# Varying a minibinder against the sulfur carrier protein ThiS

The binder covered a surface of strands and loops on ThiS, a sulfur carrier protein from Pseudomonadota, where hydrophobic side chains lay among acidic and basic ones. All structures and changes in binding described here were computed, not measured.

Target sequence: MSETLHVQLNGETRRLEPGATITALLEAERLAERRVAVEVNGEIVPRGRHAEHALRDGDKIEIVHALGGG

Starting binder: SSAEVRAIAEQLRQLAAQDLSDEAFAEAVGNLYEGLSKEERRALVRNFKDAARGRSVRGLFRAFRRLLRRRGSDLLNELVVDIMDELAQ

Modelled complex:
Amino acid sequence: MSETLHVQLNGETRRLEPGATITALLEAERLAERRVAVEVNGEIVPRGRHAEHALRDGDKIEIVHALGGG
Amino acid sequence: SSAEVRAIAEQLRQLAAQDLSDEAFAEAVGNLYEGLSKEERRALVRNFKDAARGRSVRGLFRAFRRLLRRRGSDLLNELVVDIMDELAQ
């Protein structure tokens, strides 16, 4: 039986399914349609790598998102 | 205009030359960005990587995050997302 992941998102705990990627986290946070910058454990993960980046239990994640275009 | 766009690149080079801390640099870039048109903002982003040469991405992100906490706005959030994307390429 797979274990639920517990991560810190902008200082608050979130529960994720095992195998969750940054993309899955963004979808869960309703940010999938937003332009974002994501840092995991002190390192920026480029947008092109969000779908392949598997999150781990205890990861510390910071997200900044933009609303506007241009 | 292309003259205005070229001026942005020069202003960034001048900021880069000032030997600012990451925090002071982020503040100055944020101040510059807020005064620009959309076209000029795109130019700032395109030229940011050269101006940030020698600074760590982690240090810059942290400095910009602190800026956002002090005076965050949708506009400054846009800046931070765009420049971090540029640095990651």

Binder helices 4 and 5 lay across the target's Ala37, Ile44 and Val64. Helix 4 also reached the target's Glu39 and Glu62, and helix 5 its Arg35 and Arg47. Each variant was made by substitution in the parent, the best binder so far.

## R65Y

Arg65, on helix 4, lay against the target's Glu62 and formed a salt bridge with it. Tyrosine here was predicted to destabilize the complex. The ring touched the target's Val64 instead, apparently a poor exchange even with a new salt bridge from binder Arg58 to target Glu39.

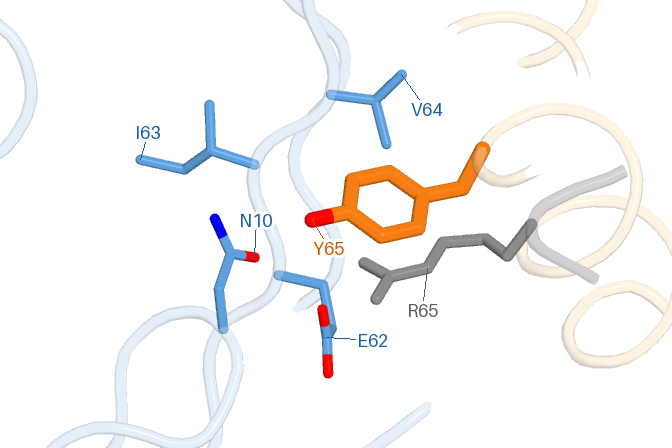
R65Y near Glu62 and Val64, with the old side chain gray, the new one orange and target residues blue. These views use one predicted model apiece and draw its polar contacts as dashes; the text follows the consensus of the predictions, so the two can differ.

## V5E/V80T

Val5, on helix 1, had no lasting target contact, while Val80, on helix 5, touched the target's Val64. The variant was predicted to bind more tightly and became the parent. Glu5 made no steady contact either, and Thr80 still met Val64, so the contacts did not explain the gain, and neither substitution could be credited alone.

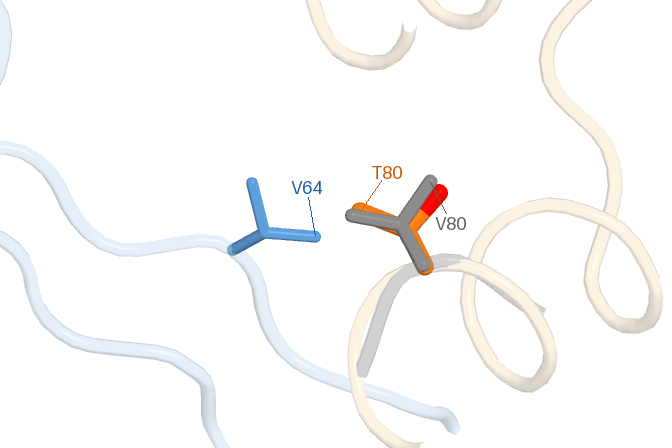
V80T beside the target's Val64.

## F61H

Phe61, on helix 4, sat among the target's Ala37, Glu39, Ile44 and Val64. With histidine, the design was far less likely to bind, by the model. No reliable pose emerged; the smaller, more polar ring probably suited this largely hydrophobic patch poorly.

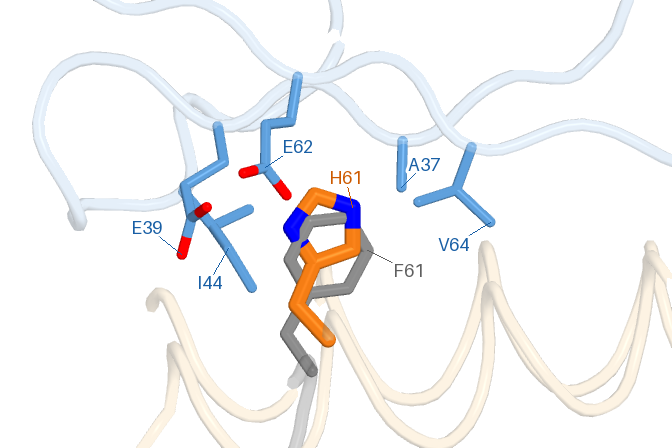
F61H among the target's Ala37, Glu39, Ile44 and Val64.

## T80K/V81F

On helix 5, Thr80 touched the target's Val64, and Val81 nestled against its Arg35, Val36, Val64, His65 and Ala66. Together the substitutions were predicted to destabilize the complex greatly, and the binder could not be placed with confidence. Phenylalanine may have crowded the site, though lysine's charge beside Val64 could also have contributed.

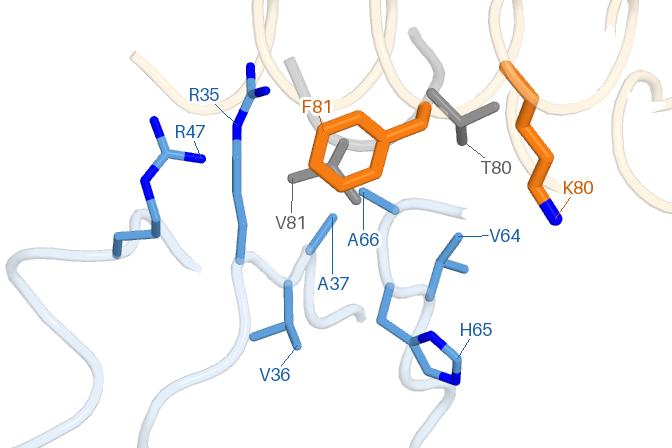
T80K/V81F with target residues including Arg35, Val36 and Val64.

## E78Y

Glu78, on helix 5, only grazed the target's Arg35 and Ala66. The tyrosine variant was predicted to bind far more weakly. Its pose was uncertain, and the slight original contacts did not explain so large a loss, although a bulky ring may not have fitted beside the target's loops.

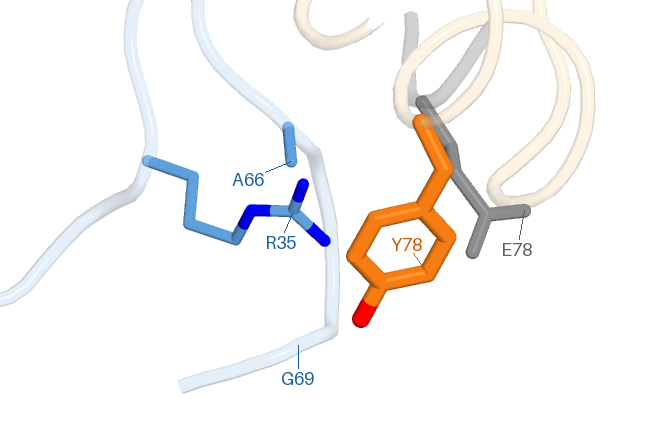
E78Y near the target's Arg35, Ala66 and Gly69.

## R65I

In this parent, Arg65 paired with the target's Glu62 and also touched its Val64. Isoleucine left predicted binding about the same and was not kept. It retained only the Val64 contact, suggesting that well-fitted hydrophobic packing could offset the lost salt bridge.

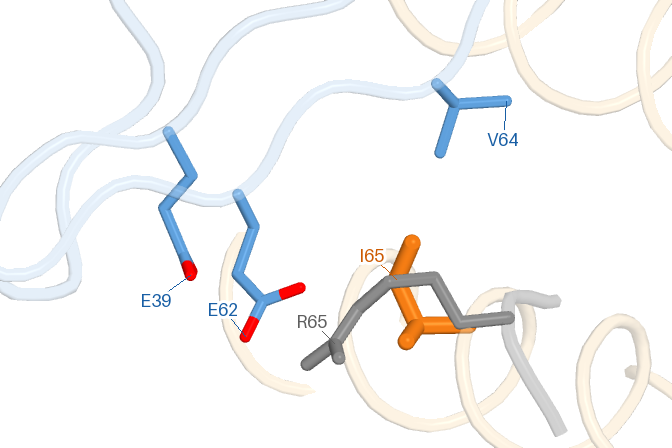
R65I near the target's Glu39, Glu62 and Val64.

## T80M/A88F

Thr80 rested on the target's Val64, and Ala88, further along helix 5, on its Pro46. By the model, this variant was less likely to bind. Met80 and Phe88 kept those partners, Phe88 added target Ile44, and binder Asp85 paired with target Arg35. However, binder Phe61 lost the target's Ala37 and Val64, and Arg65 stopped packing against its Glu62. The added bulk may have eased helix 4 away from the surface.

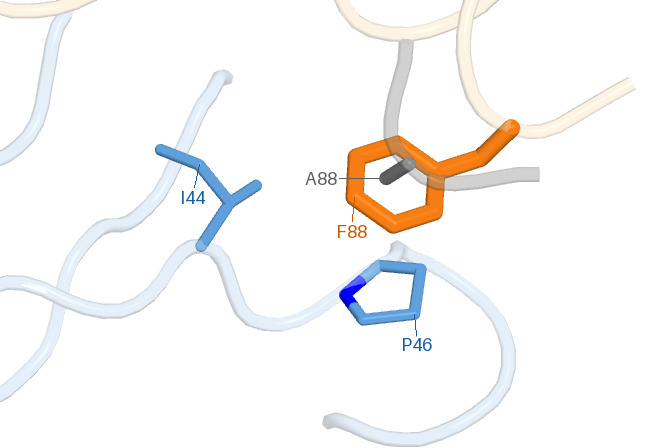
A88F beside the target's Ile44 and Pro46.

## V81I

Val81 fitted among the target's Arg35, Val36, Val64, His65 and Ala66. Isoleucine, one carbon larger, was predicted to weaken binding. It lost Ala66, and binder Phe61 lost target Ala37, although binder Glu78 gained a salt bridge to Arg35. The site seemed to have little room beyond a valine.

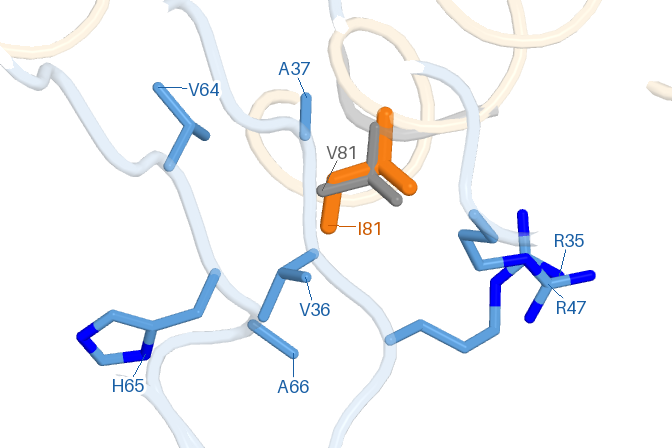
V81I among the target's Arg35, Val36, Val64, His65 and Ala66.

## F61K

Phe61 covered the target's Ala37, Glu39, Ile44 and Val64. Lysine was predicted to destabilize the complex. It kept Ile44 and formed a salt bridge with Glu39, but the pose shifted: binder Arg58 left target Gly42, while binder Asn77 gained hydrogen bonds to the target backbone. These polar contacts probably could not replace the ring's packing.

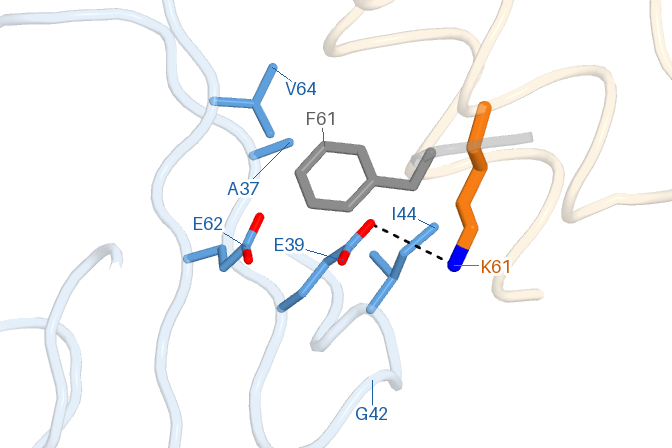
F61K near the target's Glu39, Gly42 and Ile44.

## R58K

Arg58, on helix 4, lay against the target's Gly42 and hydrogen-bonded to its backbone. The lysine variant was about as likely to bind, by the model, and the parent stayed. Lys58 touched Gly42 without the hydrogen bond, which therefore seemed to contribute little.

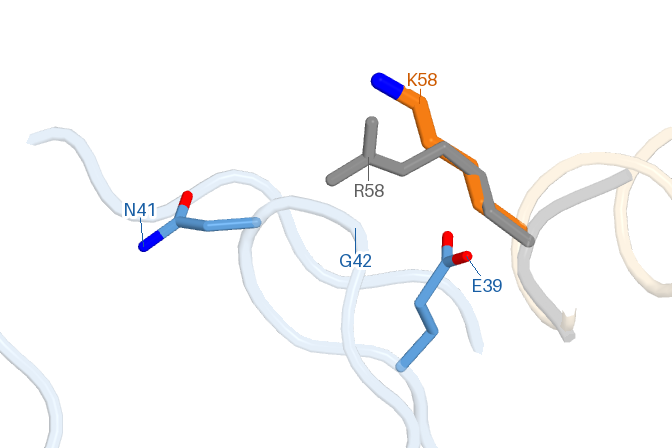
R58K near the target's Glu39, Asn41 and Gly42.

## F61Y

The Phe61 ring contacted the target's Ala37, Glu39, Ile44 and Val64. Adding a hydroxyl to make tyrosine was predicted to weaken binding severely. No dependable pose was found, perhaps because the hydroxyl had neither room nor a hydrogen-bond partner.

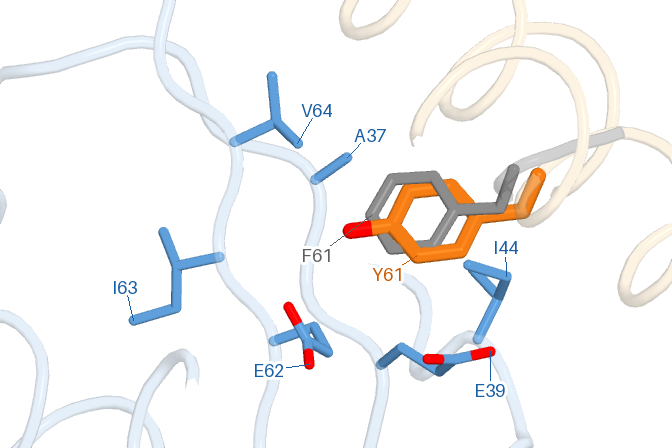
F61Y among the target's Ala37, Glu39, Ile44 and Val64.

## R65N

Arg65 spanned the target's Glu62 and Val64. Asparagine made the design less likely to bind, by the model. It touched only Val64; binder Arg58 and Asp74 also lost target Gly42 and Leu67, respectively, while Asn77 gained hydrogen bonds to the target backbone. Unlike isoleucine, this short polar residue presumably offered too little packing to make up for the salt bridge.

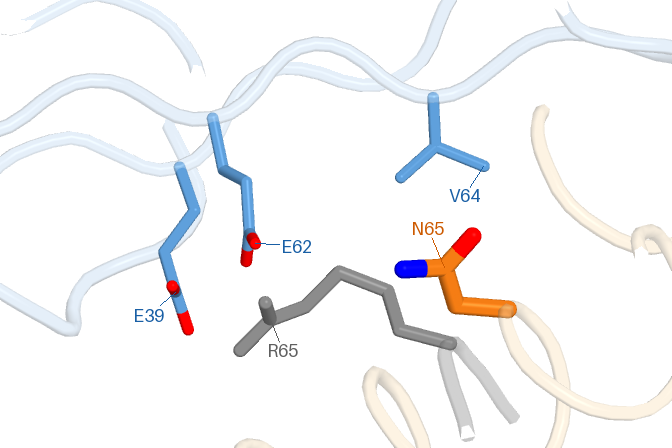
R65N near the target's Glu39, Glu62 and Val64.

## E78D

Glu78 made only glancing contact with the target's Arg35 and Ala66. Shortening it to aspartate was predicted to stabilize the complex, and the variant became the parent. Asp78 formed a salt bridge with Arg35, probably because its carboxylate was better placed. Binder Phe61 also gained target Val38 and Glu62, while Leu68 moved from the target's Val64 to His65 and Arg58 lost its hydrogen bond.

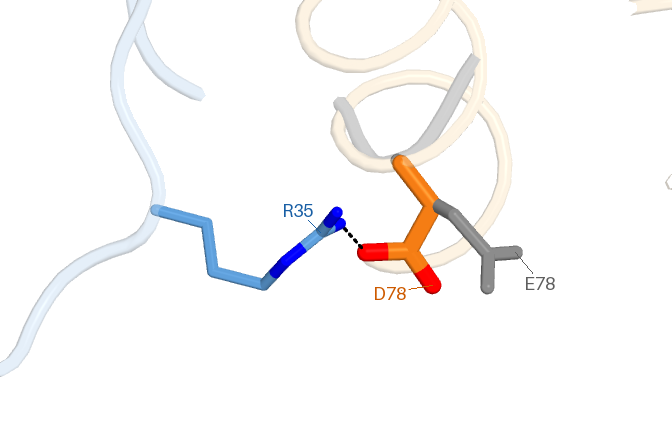
E78D beside the target's Arg35, with the old binder laid onto the new pose.

## R65Y with Asp78 present

Arg65 still paired with the target's Glu62 and touched its Val64. With tyrosine, the design was predicted to bind more weakly. Only the Val64 contact remained, and the flat ring may have fitted there less well than isoleucine had.

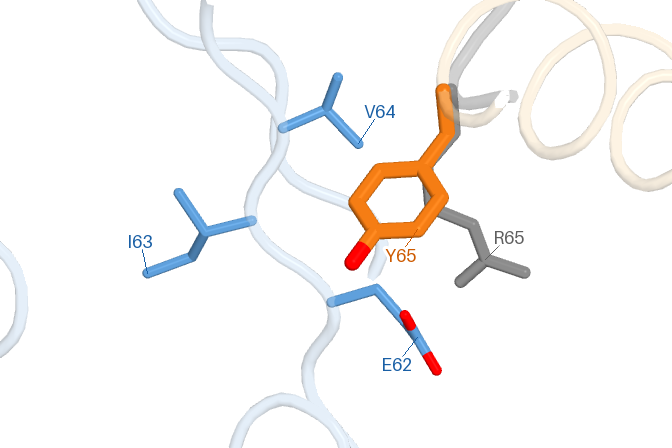
R65Y beside the target's Glu62, Ile63 and Val64.

## V57A

Val57, on helix 4, leaned on the target's Ile44. The alanine variant was more likely to bind, by the model, and was carried forward. Ala57 scarcely reached Ile44, and no new contact explained the gain. The smaller side chain may have relieved crowding.

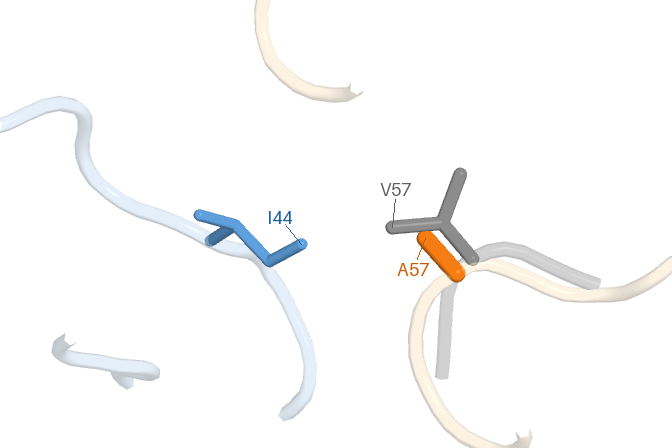
V57A beside the target's Ile44.

## D78N

Asp78 held a salt bridge with the target's Arg35. Asparagine, similar in size but neutral, was predicted to destabilize the complex. It hydrogen-bonded to the backbone of target Leu67 instead. Taken with the glutamate and tyrosine results, this suggested that both charge and short length mattered.

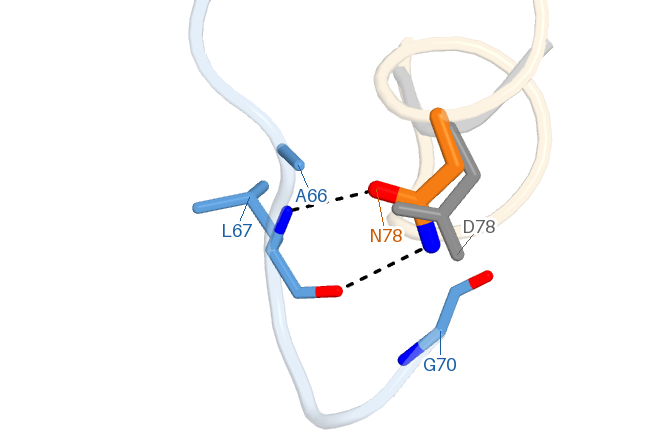
D78N near the target's Ala66, Leu67 and Gly70, with the old binder laid onto the new pose.

## R65Y with Ala57 and Asp78 present

Arg65 had kept its salt bridge to the target's Glu62 and its contact with Val64. Predicted binding again weakened with tyrosine, which met only Val64. The same result in three parents pointed to a local cause, probably a lost charge pair that the ring could not make up for.

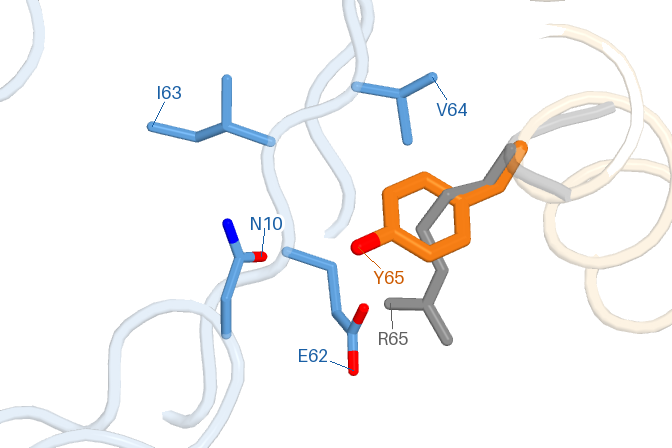
R65Y with the target's Glu62, Ile63 and Val64.

## The final design: V5E/V57A/E78D/V80T

The best design carried these four substitutions and was predicted to bind far more tightly than the starting binder, with a confidently modelled interface.

Final binder: SSAEERAIAEQLRQLAAQDLSDEAFAEAVGNLYEGLSKEERRALVRNFKDAARGRSARGLFRAFRRLLRRRGSDLLNDLTVDIMDELAQ

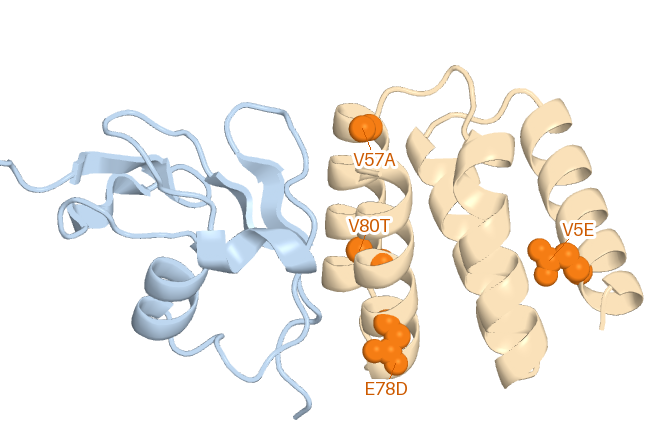
The final complex, with the target pale blue, the binder pale orange and side chains that differ from the start as orange spheres.

## What ThiS wanted from a binder

The predictions favored a closely fitted hydrophobic center, with binder Phe61 over the target's Ala37, Ile44 and Val64, and binder Val81 against its Arg35 and Val36. The binder's Met84, Leu87 and Ala88 extended this packing around target Ile44, and its Asn77 hydrogen-bonded to the target backbone, though none of these was varied alone.

Around that center, the predictions favored complementary charges, most clearly a short acid at binder position 78 facing target Arg35. Binder Asp82 and Asp85 paired with target Arg47, and binder Arg62 and Arg65 with target Glu39 and Glu62. Position 65 also accepted isoleucine, position 58 accepted lysine, and position 57 did better with alanine than valine.

The substitutions to avoid, by the model, were polar or charged replacements for Phe61, a larger residue at 81, tyrosine or asparagine at 65 or 78, and added bulk at 80 and 88 together.